User: The target is a helix-turn-helix transcriptional regulator from Actinomycetes.

Target sequence: MAPRTTARLLADFAGHGRLAARTEPLVSLTEREEEVAATVARGRTNAEIADELHISLGTVKFHLASLMTKIGVSNRVQIVIWV

Starting nanobody, numbered sequentially: QVQLVESGGGLVQAGGSLRLSCVVSGSIFSVILPGWYRQAPGKQRELVAAIDDDGDRNYVDSVKGRFTISKDNAKKTVYLQMNSLKPEDTADYFCNLLLDSGGDRHVWGQGTQVTVSS

Predicted complex (target, then binder):
Amino acid sequence: MAPRTTARLLADFAGHGRLAARTEPLVSLTEREEEVAATVARGRTNAEIADELHISLGTVKFHLASLMTKIGVSNRVQIVIWV
Amino acid sequence: QVQLVESGGGLVQAGGSLRLSCVVSGSIFSVILPGWYRQAPGKQRELVAAIDDDGDRNYVDSVKGRFTISKDNAKKTVYLQMNSLKPEDTADYFCNLLLDSGGDRHVWGQGTQVTVSS
Repeated sequence: MAPRTTARLLADFAGHGRLAARTEPLVSLTEREEEVAATVARGRTNAEIADELHISLGTVKFHLASLMTKIGVSNRVQIVIWV
Repeated sequence: QVQLVESGGGLVQAGGSLRLSCVVSGSIFSVILPGWYRQAPGKQRELVAAIDDDGDRNYVDSVKGRFTISKDNAKKTVYLQMNSLKPEDTADYFCNLLLDSGGDRHVWGQGTQVTVSS
């Protein structure tokens, strides 16, 4: 699977509303990190994400932590704004 | 107040091994994820390995099979065993706790340098 339509979308975001909220990520997200980000934006808890994506809670926590580092945020609300 | 102190870094030849230690002191509530991060010069910090309360371990793909995270709750210590080291593993390594404090909050150590020479 080609890694990223997402990398192109992130570049498009840099020009519009995203500058007010965040510094740009320099590293593209993995497929799992994108799935976790989208599910967080829908208001799911970590346990609900684990159930929906059929992965362990520890794996959700790992992807969430990695995602936060890549997009330069320090909390869950900032992920929602970023998506 | 939570403090993290890393140790065990240094200079090692490619193919070698190092064991990093992170001692946690202070009061800790609602730890979501102990983990190890690294940052090479000019790059963003990246999550390398993490271990949750149930002992579920996760790694970035580039270190799978070579690095092992573990913890000792009685000693409040998180370890990273790094085997088969490569020059691209050269970085500052940081211990981190992700805490559930109403919005998830990282607590960082000062870091320990790992340099892998060819």

Advisor: All structures here are predicted, and every binding outcome is computed from their interfaces rather than measured.

User: What do the binder edits Leu33→Glu in CDR1, Tyr59→Trp in CDR2 and Leu98→Thr in CDR3 do together?

Advisor: They are expected to hurt badly. Leu33 rests against target Lys61 in the starting design, while the other two positions contribute little. The variant has no reliable pose, and no single edit can be blamed.

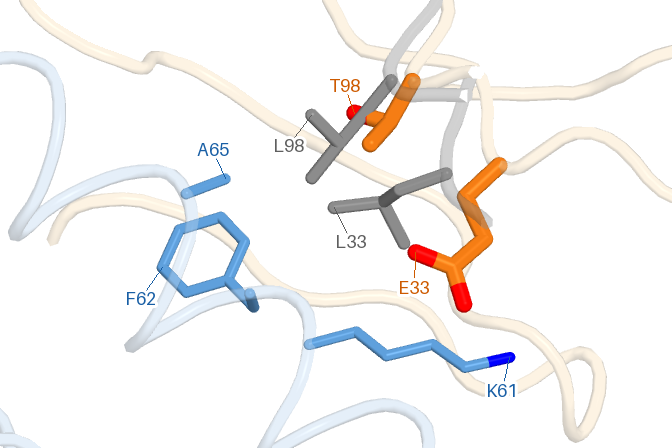
Leu33→Glu and Leu98→Thr, laid onto the earlier pose near target Lys61, Phe62 and Ala65, with old side chains gray, new ones orange and target residues blue. Dashes in these pictures mark polar contacts in a single prediction; the text goes by what most predictions agree on, which may be fewer bonds.

User: What about Asp104→Glu in CDR3?

Advisor: This is computed to be favorable, making it the new parent. Aspartate only grazes target Ser74, Asn75 and Arg76. Glutamate, probably through its extra reach, packs against Asn75 and hydrogen-bonds to the Arg76 backbone. Binder His106 also settles against target Ser74.

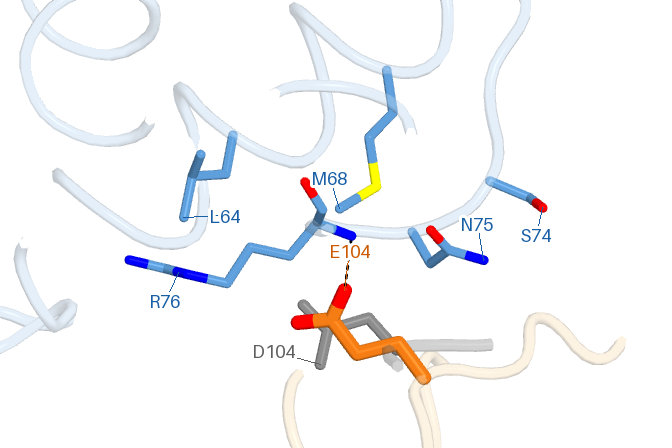
Asp104→Glu near target Ser74, Asn75 and Arg76.

User: And Asp56→Glu in CDR2, with Leu98→Phe and His106→Phe in CDR3?

Advisor: The combination is expected to help, and all three edits carry forward. Glu56 keeps the contacts with target Ser56 and Gly58 and adds a hydrogen bond to Thr59. Unlike the leucine, Phe98 lies steadily on target Leu64, Ala65 and Met68, while Phe106 adds Ala65 and Met68 to its Ser74 contact. Aromatic rings plausibly suit this nonpolar helix face, though the credit cannot be divided.

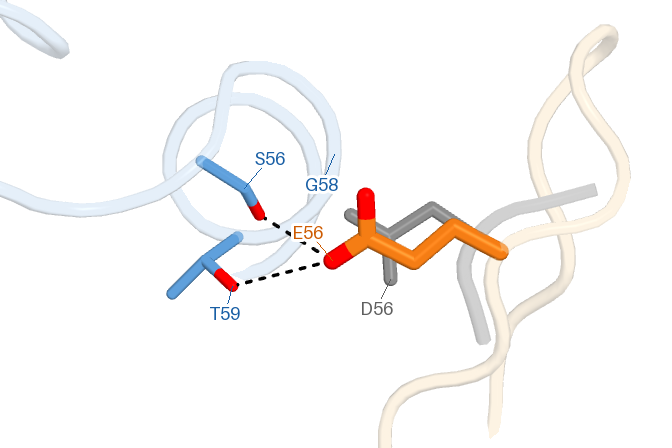
Asp56→Glu near target Ser56, Gly58 and Thr59.

User: How does Glu56→Arg fare?

Advisor: It is computed to be strongly unfavorable, with no dependable pose. The parent's glutamate hydrogen-bonds to target Ser56 and Thr59. Arginine is longer, positive and unable to accept those bonds, which may explain the loss.

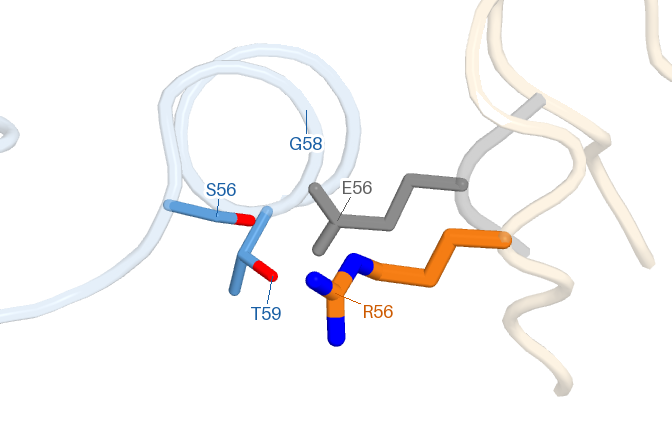
Glu56→Arg near target Ser56, Gly58 and Thr59.

User: What happens with Asp52→Trp in CDR2?

Advisor: Expect it to hurt greatly. Asp52 only brushes target Gly58 and Lys61, yet with tryptophan the binder cannot be placed confidently. The large ring may not fit, and it removes a negative charge near the lysine.

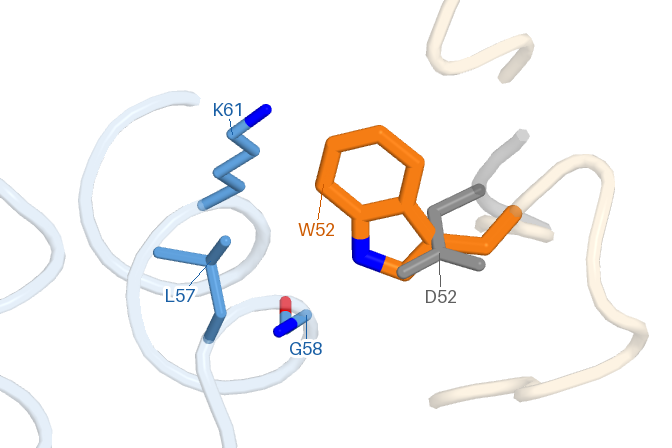
Asp52→Trp near target Leu57, Gly58 and Lys61.

User: And Asn58→Gly, also in CDR2?

Advisor: This is computed to be highly unfavorable. Asn58 hydrogen-bonds to target Thr59 and the Gly58 backbone, and leans on Phe62. Glycine has no side chain to do this, a likely reason no convincing pose emerges.

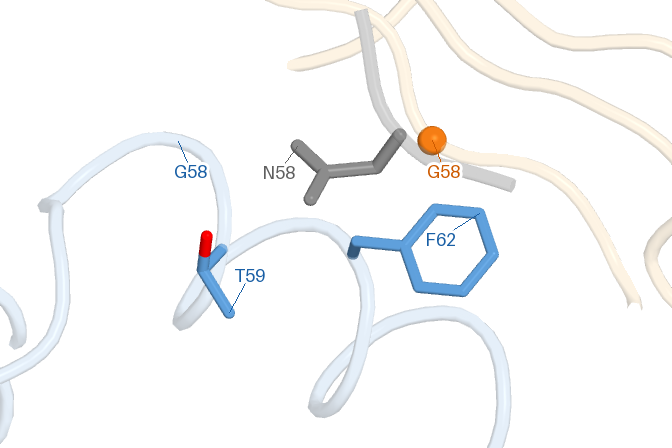
Asn58→Gly near target Gly58, Thr59 and Phe62.

User: What about Leu33→Ala, Glu56→Asn and Asn58→Gln together?

Advisor: They are expected to hurt severely. The edits shrink the side chain against target Lys61, remove the charge beside Ser56 and lengthen the amide beside Thr59. With no trustworthy pose, their effects cannot be separated.

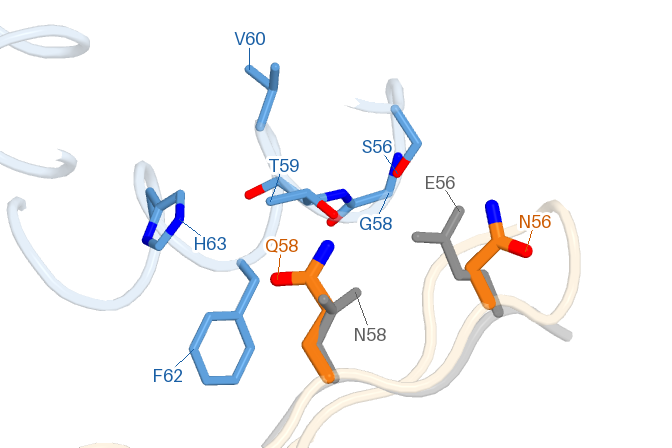
Asn58→Gln and Glu56→Asn, laid onto the earlier pose near target Ser56, Gly58, Thr59 and Phe62.

User: How about Asp53→Ala in CDR2, with Glu56→Asp and Phe98→Trp?

Advisor: The set is computed to be about neutral, so the parent stays. Ala53 loses the salt bridge to target Lys61, and Asp56 loses the hydrogen bond to Thr59. Trp98 keeps the phenylalanine's contacts and also reaches Lys61, so gains and losses may cancel.

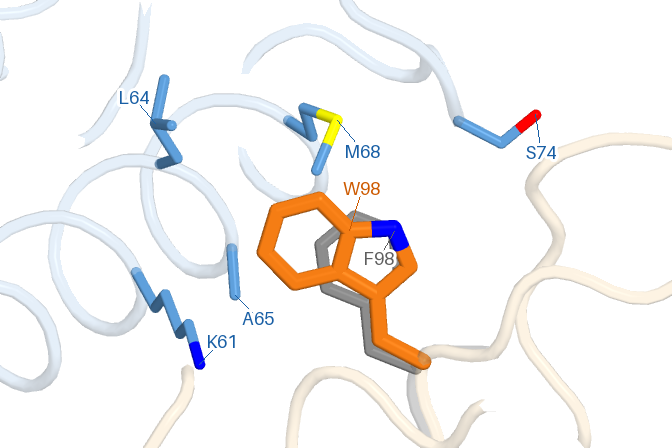
Phe98→Trp near target Lys61, Leu64, Ala65 and Met68.

User: What does Leu33→Gln do alone?

Advisor: It is expected to hurt. Glutamine still packs against target Lys61 and even adds a hydrogen bond to the Phe62 backbone, so the contacts do not explain the result. Leucine may better suit the lysine's hydrocarbon stem.

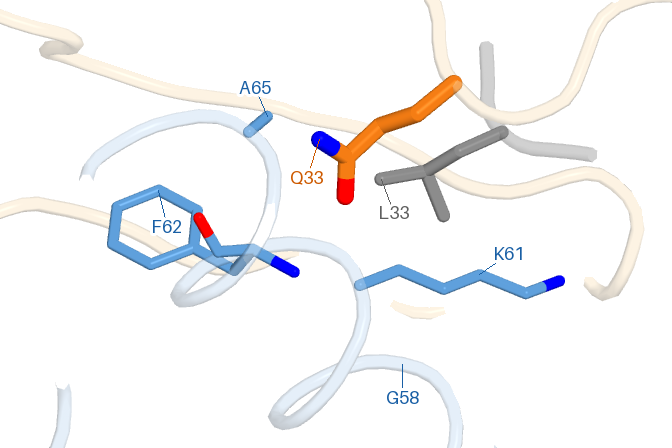
Leu33→Gln near target Lys61 and Phe62.

User: And Asp53→Glu?

Advisor: Little change is expected, and the parent stands. Either acid forms the salt bridge with target Lys61, suggesting that length matters little here.

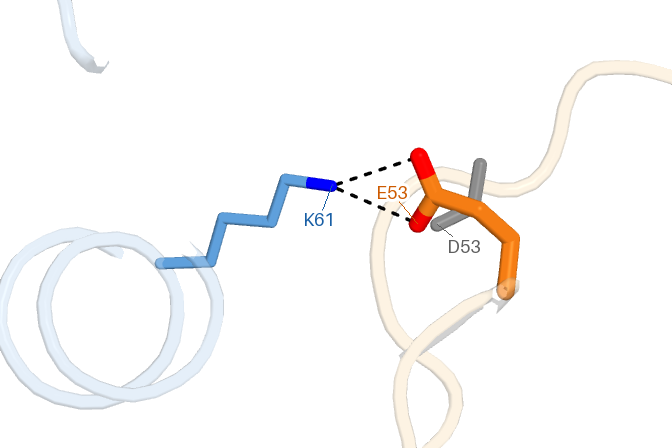
Asp53→Glu beside target Lys61.

User: What about Asn58→His?

Advisor: The edit is computed to be unfavorable. Histidine packs against target Gly58, Thr59 and Phe62 but makes neither of asparagine's hydrogen bonds, and binder Glu56 loses its bond to Thr59. Packing alone apparently cannot replace this polar network.

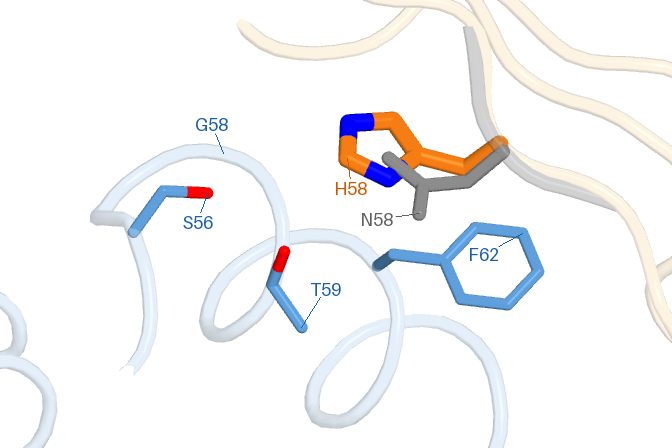
Asn58→His near target Gly58, Thr59 and Phe62, with the old binder laid onto the new pose.

User: How does Ala50→Pro in CDR2 fare?

Advisor: It is expected to hurt a great deal. Ala50 sits against target Phe62, and the variant finds no credible pose. Proline lacks a backbone NH and may distort the strand supporting this contact.

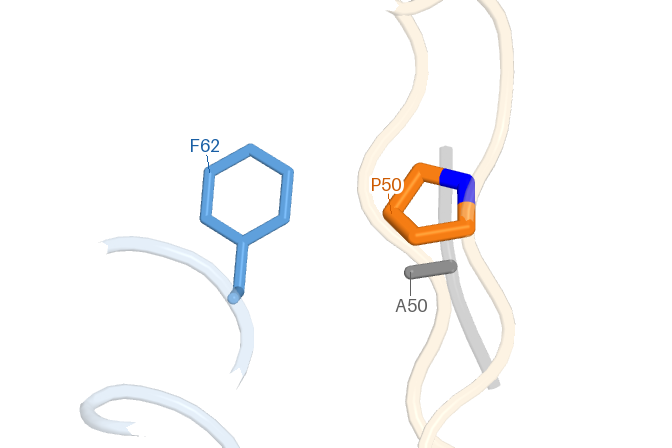
Ala50→Pro beside target Phe62.

User: And Leu33→Arg, Asp52→Gly and Phe106→Ile together?

Advisor: These are computed to be very unfavorable, leaving the pose uncertain. They add a positive charge and remove a negative one near target Lys61, and take away the ring on Ala65 and Met68. Any of these could contribute.

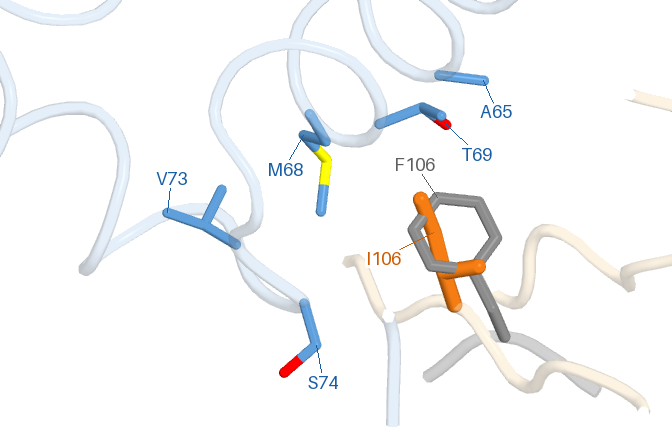
Phe106→Ile near target Ala65, Met68 and Ser74.

User: What about Asp53→Glu and Tyr59→His, with Arg105→Asp in CDR3?

Advisor: They are expected neither to help nor to hurt appreciably, so none is kept. Where arginine only skims target Ser74, Asp105 makes a backbone-to-backbone hydrogen bond with it and packs against Ser74 and Asn75. However, position 53 loses its salt bridge to target Lys61, perhaps offsetting that. Position 59 remains marginal.

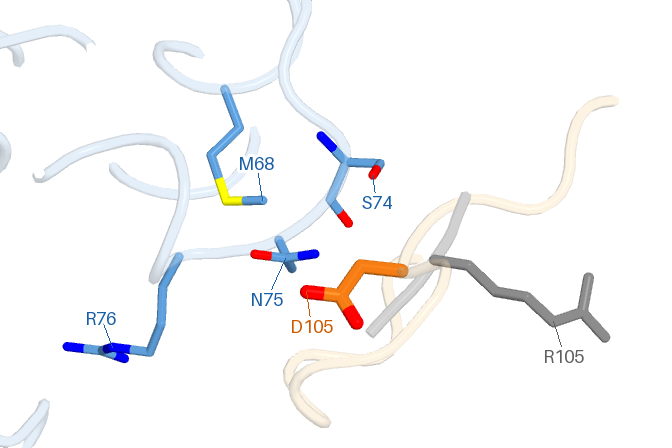
Arg105→Asp near target Ser74, Asn75 and Arg76.

User: What does Pro34→Leu in CDR1 do?

Advisor: It is computed to be favorable and becomes the parent. Neither residue touches the target steadily, but binder Asp52 now packs and forms a salt bridge with target Lys61, and binder Val60 meets target Phe62. The effect seems indirect, perhaps through a change in how the loops sit.

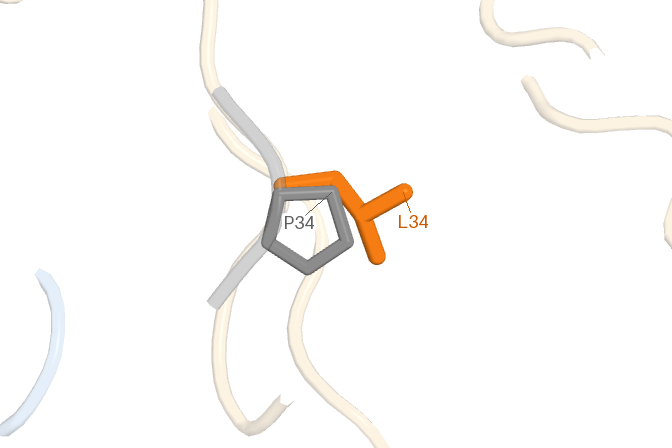
Pro34→Leu, with no target residue close enough to be drawn.

User: And Phe106→Tyr?

Advisor: This edit is expected to hurt. Tyrosine keeps target Met68 and touches Ser74 but gives up Ala65, while binder Glu104 loses the salt bridge it makes with target Arg76 in the parent. The hydroxyl may push the ring away from its nonpolar seat.

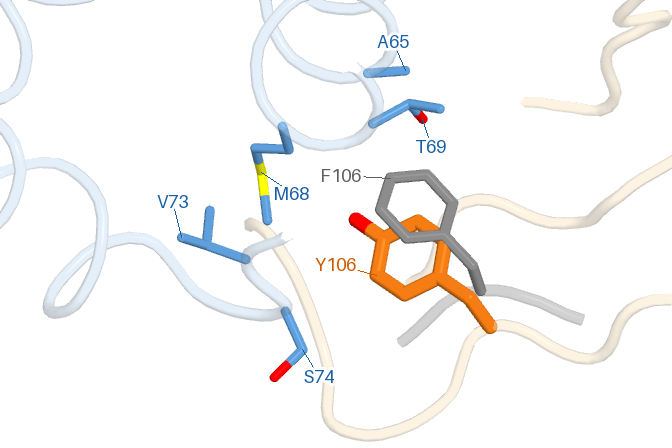
Phe106→Tyr near target Ala65, Met68 and Ser74.

User: How about Ala50→Thr?

Advisor: It is computed to be unfavorable. Threonine still touches target Phe62, but binder Asp52, Val60 and Trp108 lose their packing on target Lys61, Phe62 and Thr69, respectively. Although other contacts appear, the branched side chain may shift the binder into a poorer fit.

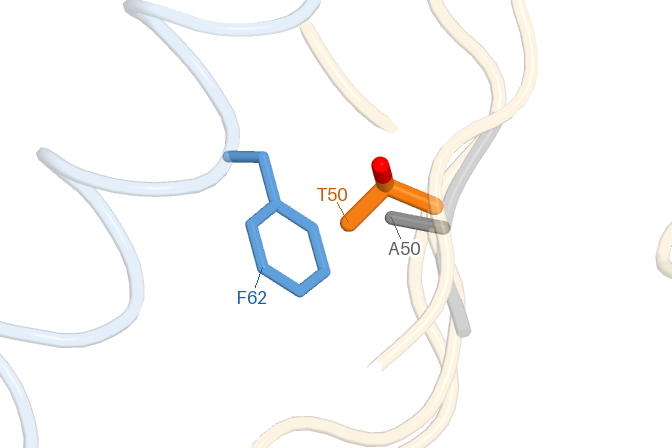
Ala50→Thr beside target Phe62.

User: What about Phe98→Leu, Gly102→Leu and Glu104→Leu, all in CDR3?

Advisor: Together they are expected to hurt. Leu98 loses the ring's packing on target Leu64, Ala65 and Met68, and position 102 still makes no steady contact. Leu104 adds packing on Leu64 and Met68 but cannot form the salt bridge to Arg76. Either loss could matter.

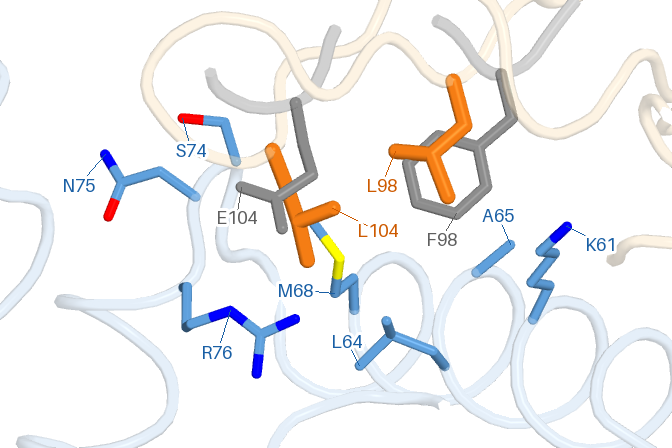
Glu104→Leu and Phe98→Leu near target Leu64, Ala65, Met68 and Arg76.

User: Which design is best overall, and what does this target want?

Advisor: The best carries Pro34→Leu, Asp56→Glu, Leu98→Phe, Asp104→Glu and His106→Phe. It is computed to be far more favorable than the start, with a moderately confident interface.

Final sequence: QVQLVESGGGLVQAGGSLRLSCVVSGSIFSVILLGWYRQAPGKQRELVAAIDDDGERNYVDSVKGRFTISKDNAKKTVYLQMNSLKPEDTADYFCNLFLDSGGERFVWGQGTQVTVSS

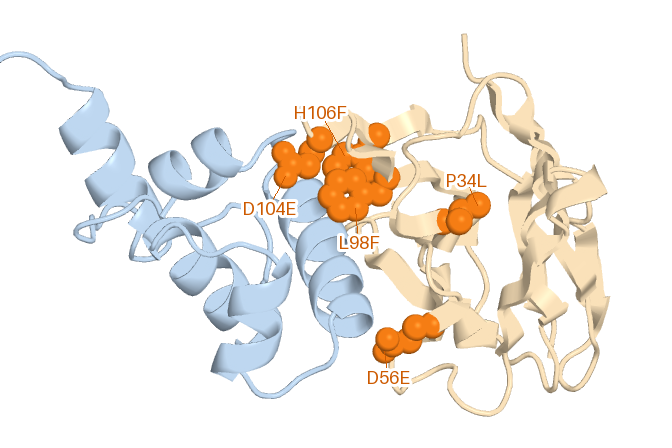
The final complex, with the target pale blue, the binder pale orange and side chains that differ from the start as orange spheres.

The predictions favor a binder that covers the target helix from Gly58 to Lys70. At its start, they favor an acid at binder position 56 and asparagine at 58, hydrogen-bonding around target Ser56, Gly58 and Thr59. Target Lys61 is met by Leu33 and acids at 52 and 53, though the acid at 53 can be lost in a design that fares about as well. Target Phe62 is best matched by a small Ala50, alongside framework Leu47 and Val60.

Farther along, the favored design lays phenylalanines at 98 and 106 over target Leu64, Ala65 and Met68, with framework Tyr37 and Trp108 on Thr69. Glutamate at 104 reaches target Arg76, and leucine at 34 appears to help indirectly.

The predictions argue against arginine at 56, tryptophan at 52, glycine or histidine at 58, proline or threonine at 50, glutamine at 33 and tyrosine at 106.